# A nanobody against a BsuPI domain protein, mutation by mutation

The target is an intracellular proteinase inhibitor BsuPI domain-containing protein from a Gemmatimonadota bacterium, and the sequence used here may be just one domain of it. The binder is a nanobody of 116 residues.

Target sequence: MAVLSLLGFLAACAAAANGANPHSAAREGLVPSLQVNTSGNTVHFTLQISNTGSTPVPLEFTSGQSFDFAVLQAGREVWRWSADQMFTQALRSETLAPGATRSYEATWSPPAGMRGELTASGVLAASNRRVEQRAIFRLP

Starting nanobody: QVQLVESGGGLVQPGGRLRLSCAASGFTFSSYMMQWYRQSPGTERELVAAISASGDYTDYGDSVKGRFTISRDNAKTTVYLEMNSLKPEDTATYYCSALRLIDEYWGRGTQVTVSS

Backbone model:
Amino acid sequence: MAVLSLLGFLAACAAAANGANPHSAAREGLVPSLQVNTSGNTVHFTLQISNTGSTPVPLEFTSGQSFDFAVLQAGREVWRWSADQMFTQALRSETLAPGATRSYEATWSPPAGMRGELTASGVLAASNRRVEQRAIFRLP
Amino acid sequence: QVQLVESGGGLVQPGGRLRLSCAASGFTFSSYMMQWYRQSPGTERELVAAISASGDYTDYGDSVKGRFTISRDNAKTTVYLEMNSLKPEDTATYYCSALRLIDEYWGRGTQVTVSS
Repeated sequence: MAVLSLLGFLAACAAAANGANPHSAAREGLVPSLQVNTSGNTVHFTLQISNTGSTPVPLEFTSGQSFDFAVLQAGREVWRWSADQMFTQALRSETLAPGATRSYEATWSPPAGMRGELTASGVLAASNRRVEQRAIFRLP
Repeated sequence: QVQLVESGGGLVQPGGRLRLSCAASGFTFSSYMMQWYRQSPGTERELVAAISASGDYTDYGDSVKGRFTISRDNAKTTVYLEMNSLKPEDTATYYCSALRLIDEYWGRGTQVTVSS
């Protein structure tokens, strides 16, 4: 019985440490959100990356590109923000402090007559922390 | 697998002309910014020209602006470098590069030699 009660008790204490484990939460965590707002002839994209953990998160970039956005219709890419951009090849490091949020924005003017359900994609272009968030939206 | 294969290099006299090609495969070419770099022995690799994924925007190194032209053909998955008014200082290995997000690909290069 000593072996079973030792393992059982340590597992119960570890469950408080592992299941809702403060140590696991402390080592993490970027939370992405992607907002899509339509207004008139334009669509506005906002990708937010929040550090909800207690430690700084380093972000490593291999170029001047920090983010990208794309729009898909029926699985086909119909727009990409970076298609009309130019980036330097320069290594960069940034740090996202605990509790901080980084925001990236772009706008898109859809082709005339485009209607219906679309999927937006927002990407953080960090080589050590690639993050993609998708959102469904509709052109009325 | 990704491949970038440069061609069109060679020996040319000063004032001459060359056209480099870089054939791409193994990735969605139309989503990538394309670039030409060059490097001579004992020097750092330097940017020669860049073209956006759409093809609508270009940029050039100061030493080649006005003499070199980058273009792309997304249907043929190929990027080009037209080199006019070549100088001995343009002698280098020329490399094709593709860049998107964290993805960076390089060709093996093609030699351009400008001498009398």

The site centers on the target's A83 and D84, in a short helix, and the loop that follows through M86 and Q89. It also takes in strand residues R80 and V123 and the loops carrying S63, Q65, A125 and S127. The nanobody meets the helix with CDR2, the following loop largely with CDR1, and the other loops with CDR3. Residues are numbered sequentially along each chain, with no antibody numbering scheme.

All structures and binding effects here are predictions, not measurements, and may be mistaken. Each variant is built from and compared with the parent sequence, meaning the best design up to that point.

## S31->Y

With S31->Y in CDR1, the variant ranks about level with the parent sequence. The serine only grazes the target's E77, whereas the tyrosine rests against it, and the nanobody's W106 picks up a contact with target Q89. The extra packing brings no clear benefit, so S31 stays.

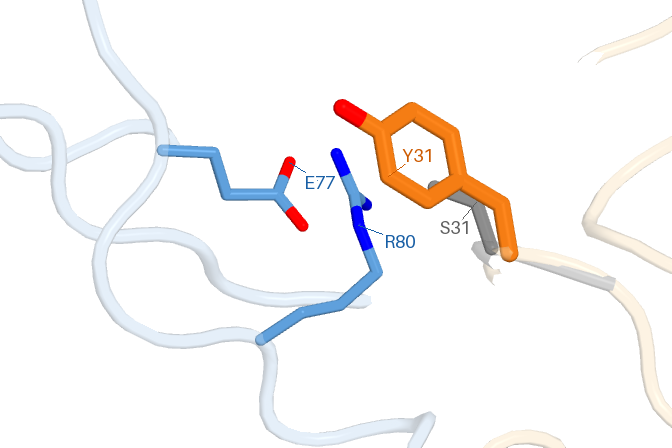
S31->Y near target E77 and R80, with the old side chain in gray, the new one in orange and target residues in blue. Each close-up shows one of several predicted models, with close polar atoms joined by dashes; the text goes by what most predictions agree on, which may be fewer bonds.

## M33->L

The CDR1 mutation M33->L ranks lower and is dropped. Methionine and leucine both lie against the target's M86, so the contacts do not explain the loss.

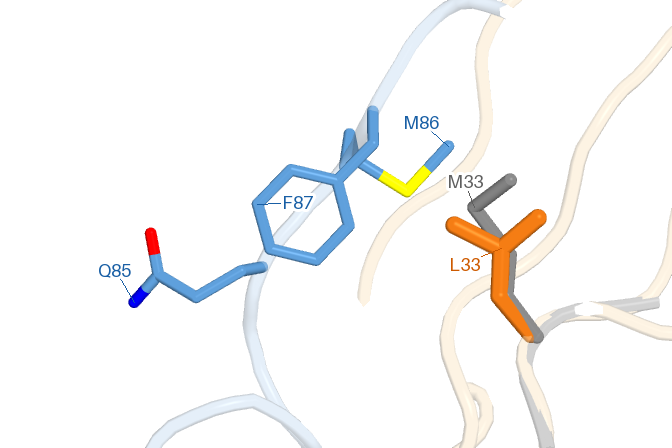
M33->L beside target Q85, M86 and F87.

## L101->F

In CDR3, L101->F gives a lower-ranking variant. The leucine packs against target V123 and A125 while its backbone hydrogen-bonds to Q65. With phenylalanine, no reliable binding pose emerges, so there are no new contacts to interpret. A rigid ring may be too bulky for this spot, and L101 remains.

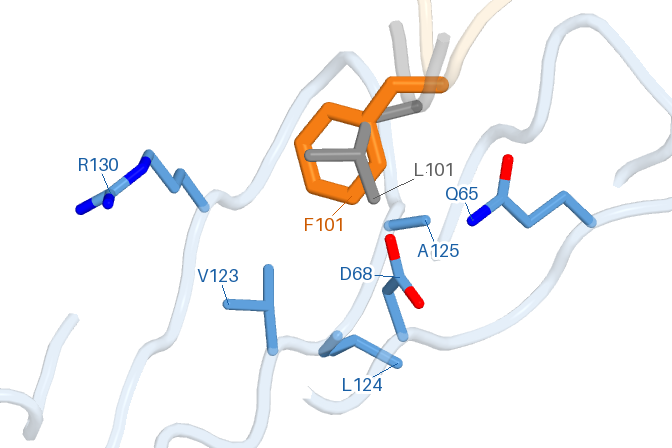
L101->F among target Q65, D68, V123, A125 and R130.

## M33->Q

The variant carrying M33->Q ranks higher and becomes the parent sequence. Glutamine preserves methionine's contact with target M86, adds packing against F87 and hydrogen-bonds to the F87 backbone. The nanobody's W106 also comes to rest on target Q89.

Glutamine is unbranched and about as long as methionine, but ends in an amide. It probably helps by covering the same surface while satisfying a polar backbone group, which neither methionine nor leucine does here.

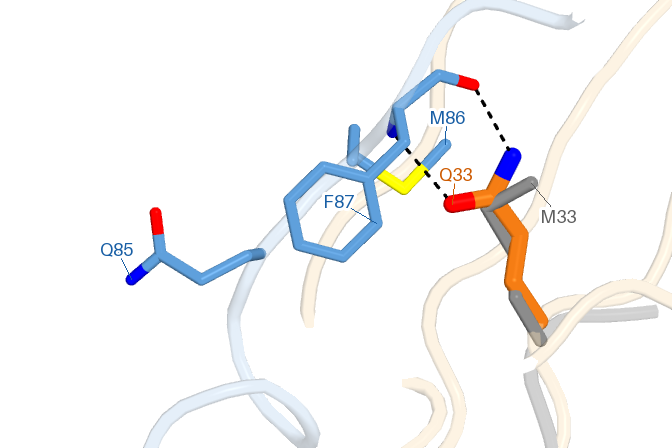
M33->Q next to target Q85, M86 and F87.

## R100->Y

R100->Y, in CDR3, ranks far higher. The original arginine sits near the target's R80, placing like charges together. Tyrosine instead hydrogen-bonds to both D68 and R80 and packs against them. Next door, the nanobody's L101 gains packing with target Q65, V123 and A125, although W106 loses its contact with Q89.

The likely explanation is that one mutation removes a repulsion and supplies a well-matched partner. A tyrosine hydroxyl can both donate and accept hydrogen bonds, which suits a patch with an acid and a base side by side. Y100 joins Q33 in the parent sequence.

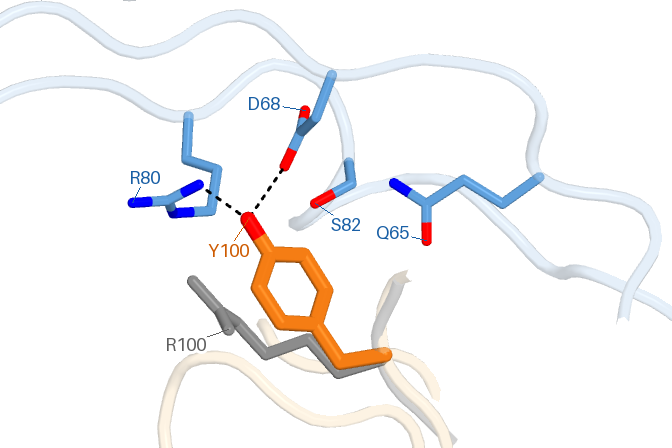
R100->Y with target Q65, D68, R80 and S82.

## Q33->R/D56->S/I102->S

Together, Q33->R/D56->S/I102->S rank far lower. Locally, little looks amiss. R33 retains the M86 contact and the bond to the F87 backbone, and also reaches target Q89. S56 replaces an acid near target D84 with a hydrogen bond to it, and S102 still touches S127.

The losses appear in CDR3. L99 leaves target S63, while L101 loses V123 and switches its backbone hydrogen bond from Q65 to T62. This weakened hold may account for the drop, but no single mutation can be blamed, and none is kept.

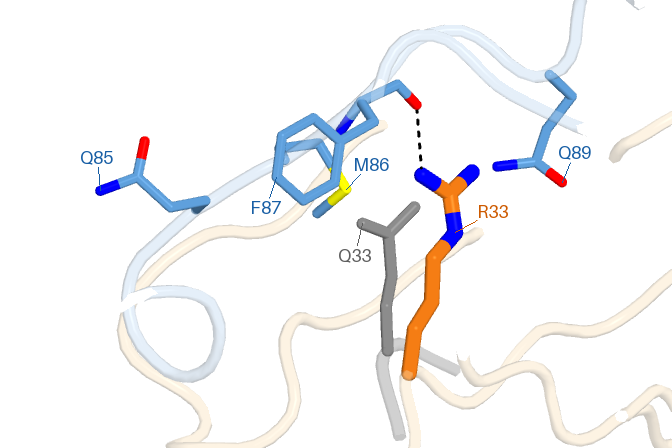
Q33->R facing target Q85, M86, F87 and Q89.

## Q33->I/Y57->K/I102->V

The combination Q33->I/Y57->K/I102->V ranks far below the parent sequence. Isoleucine packs against target M86 and F87 but cannot make glutamine's hydrogen bond to the F87 backbone. K57 stays on M86 and trades tyrosine's packing against D84 for a bond to its backbone. V102 touches S127, as isoleucine does.

Elsewhere, the nanobody's S54 loses its hydrogen bond to D84, while Q35 and E104 gain contacts with target Q89, S52 meets D84, and D56 no longer crowds that acid. The hydrogen bonds lost at 33 and 54 may outweigh these gains, though the mutations cannot be judged separately. The set is discarded.

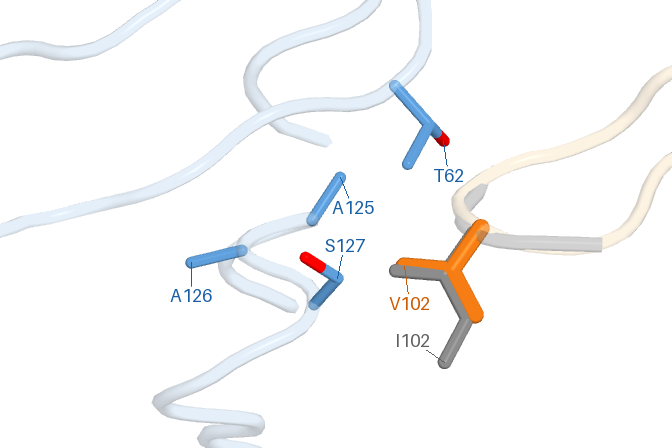
I102->V near target T62, A125, A126 and S127.

## S54->A/D59->Y/L101->Y

A much lower rank follows from S54->A/D59->Y/L101->Y, and the complex has no dependable pose. In the parent sequence, S54 hydrogen-bonds to the target's A83 backbone and to D84, D59 only brushes M86, and L101 nestles against Q65, V123 and A125.

Alanine lacks the serine hydroxyl, and tyrosine at 101 resembles the phenylalanine that ranks lower on its own. Either could be costly, and a contribution from Y59 cannot be excluded. The parent sequence is unchanged.

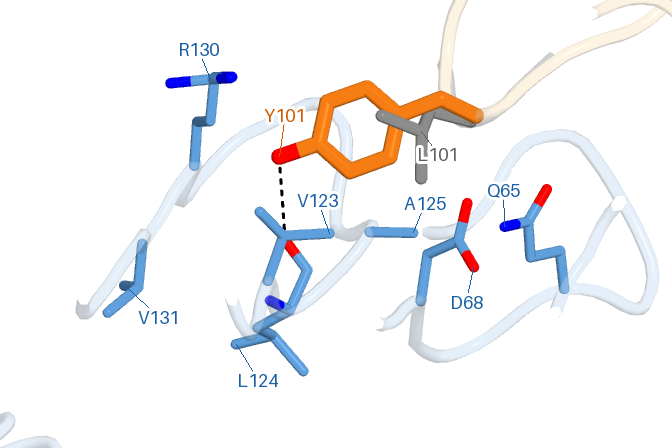
L101->Y surrounded by target Q65, D68, V123, A125 and R130.

## A53->S/D56->P/L99->H

The variant with A53->S/D56->P/L99->H ranks lower. S53 hydrogen-bonds to target R80 and the A83 backbone, but gives up alanine's packing and backbone-to-backbone bond with A83. P56 has no consistent target contact, and S54 loses its bond to D84. H99 replaces leucine's packing on S63 with hydrogen bonds to S63 and Q65, and leans on F87.

New hydrogen bonds do not guarantee improvement, since polar groups must give up water to form them. Here they may fail to repay a looser fit of CDR2 on the helix. These mutations are set aside.

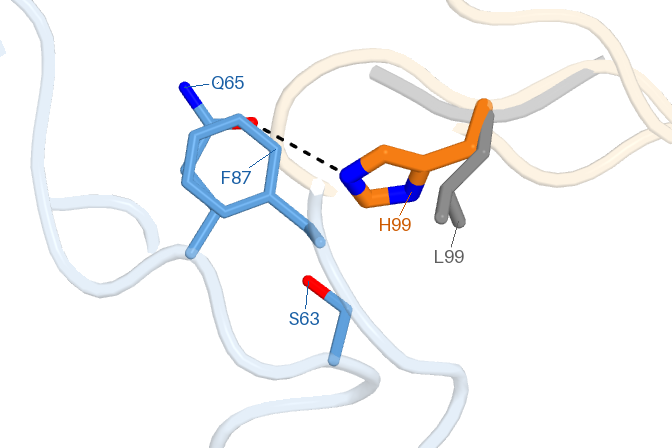
L99->H between target S63, Q65 and F87.

## L101->I

L101->I ranks far lower. The backbone still hydrogen-bonds to target Q65 and now also to T62, but the side chain loses Q65 and V123, touching only A125.

Isoleucine has the same atoms as leucine but branches closer to the backbone. Taken with the phenylalanine result, this suggests that the site wants leucine's particular shape and that hydrophobicity is not enough. L101 stays.

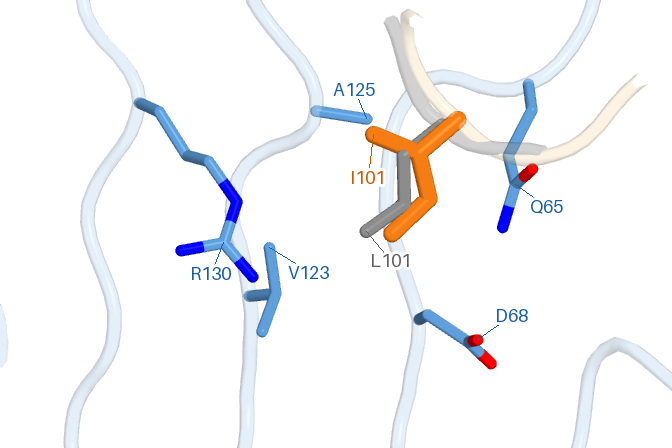
L101->I with target Q65, D68, V123, A125 and R130.

## S52->T

The CDR2 mutation S52->T leaves the rank essentially unchanged. Threonine keeps serine's contact with target M86 and adds D84. The nanobody's A50 gains M86 as Y57 loses it, while Q33 and E104 pick up F87 and Q89, respectively. An extra methyl group seems to be tolerated without paying off, so serine is retained.

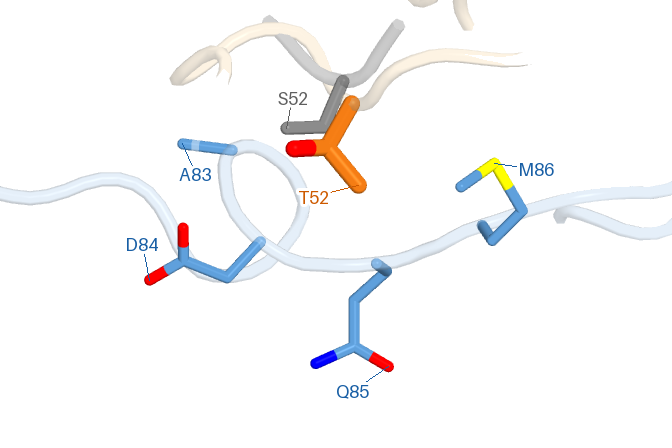
S52->T beside target A83, D84, Q85 and M86.

## D56->R/I102->V/E104->D

With D56->R/I102->V/E104->D, the design ranks higher, and all three mutations enter the parent sequence. R56 turns the like-charge pairing with target D84 into a salt bridge. D104 hydrogen-bonds to Q89, which the longer glutamate hardly reaches, and V102 maintains the S127 contact. The nanobody's Q35 also gains a hydrogen bond and packing with Q89, and Q33 settles against F87.

Both the charge reversal and the firmer hold on Q89 are plausible reasons for the gain, but neither is tested alone.

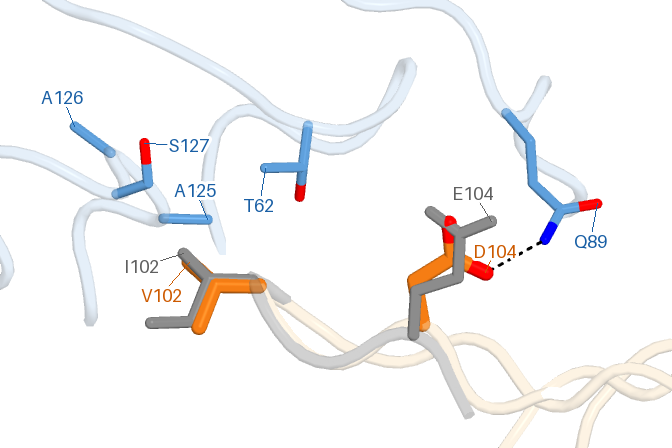
I102->V and E104->D with target T62, Q89, A125, A126 and S127.

## S52->W

S52->W sends the design far lower in rank. In the current parent sequence, serine only skims target residues A83 to M86. Tryptophan presses against D84, Q85 and M86 and hydrogen-bonds to the Q85 backbone. Meanwhile the nanobody's A50 gains M86 and Y57 loses D84.

Since threonine is tolerated, the probable trouble is size: the indole may crowd its CDR2 neighbors despite its own new contacts. S52 stays.

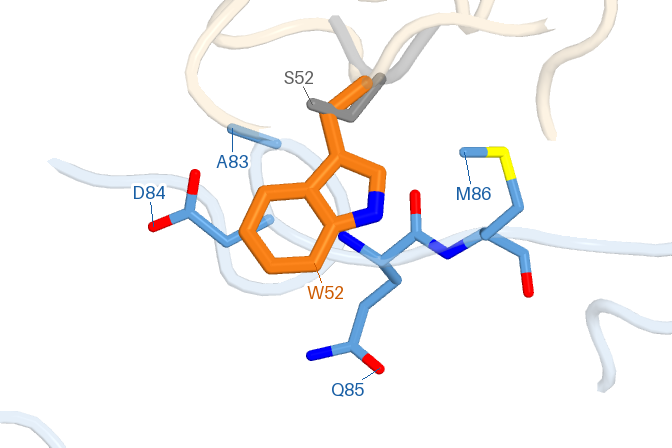
S52->W against target A83, D84, Q85 and M86.

## A53->Y

The A53->Y variant ranks far lower. Tyrosine spreads across target R80, S82 and A83, but the backbone-to-backbone hydrogen bond with A83 disappears. That bond is also absent in the variant containing S53, so alanine's compact methyl group may be what lets the backbones approach closely. Alanine is kept.

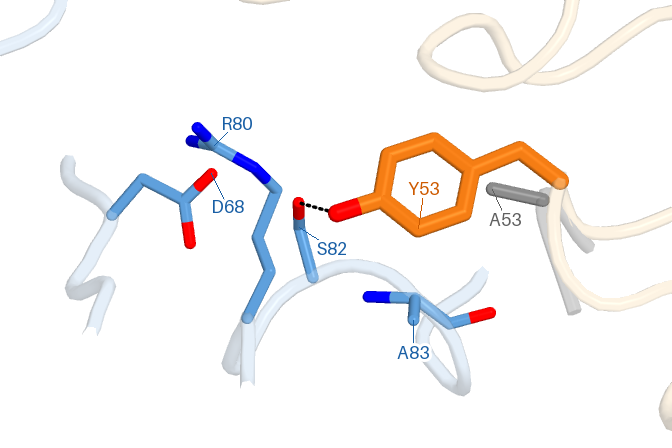
A53->Y near target D68, R80, S82 and A83.

## Y57->R

For Y57->R, the rank is about the same. Arginine keeps the contact with target M86 and exchanges tyrosine's packing on D84 for a hydrogen bond to its backbone, with no salt bridge. The nanobody's Q33 loses its packing against F87. The exchange appears to be roughly even, and Y57 remains.

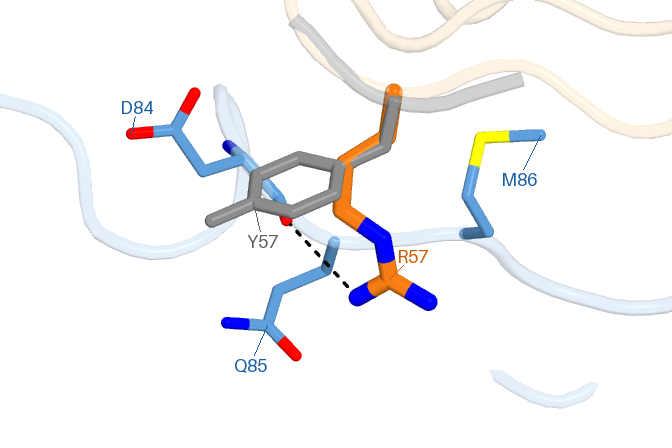
Y57->R alongside target D84, Q85 and M86.

## The final design

The best design carries M33->Q/D56->R/R100->Y/I102->V/E104->D. It ranks far higher than the starting nanobody, and its interface is predicted with confidence.

Final nanobody: QVQLVESGGGLVQPGGRLRLSCAASGFTFSSYQMQWYRQSPGTERELVAAISASGRYTDYGDSVKGRFTISRDNAKTTVYLEMNSLKPEDTATYYCSALYLVDDYWGRGTQVTVSS

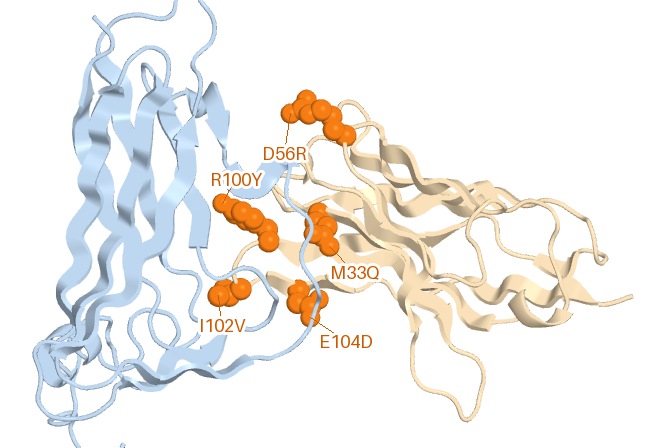
The whole final complex, with the target in pale blue, the nanobody in pale orange and side chains that differ from the start as orange spheres.

## What this target wants from a binder

In CDR3, the predictions favor tyrosine at 100, where a neutral ring with a hydroxyl serves both D68 and R80 of the target. They also favor leucine at 101, fitted against Q65, V123 and A125. L99 and V102 supply neighboring packing, though neither is tested alone.

Along the target's M86 to Q89 loop, the preferred residue at nanobody position 33 is glutamine, which combines packing with a bond to the F87 backbone. Target Q89 is held by polar side chains from Q35, Y37, S97 and D104.

At the helix, the predictions favor small residues at 52 to 54, with A53 and S54 bonding to the A83 backbone and S54 to D84. Arginine at 56 complements D84, although its support comes only from a combined variant. Position 57 accepts tyrosine or arginine against M86.

The changes to avoid are bulky rings at 52, 53 or 101, isoleucine at 101, leucine at 33, and like charges facing target R80 or, less certainly, D84. Added contacts tend not to improve predicted binding when they come at the cost of the backbone bonds and close packing already in place.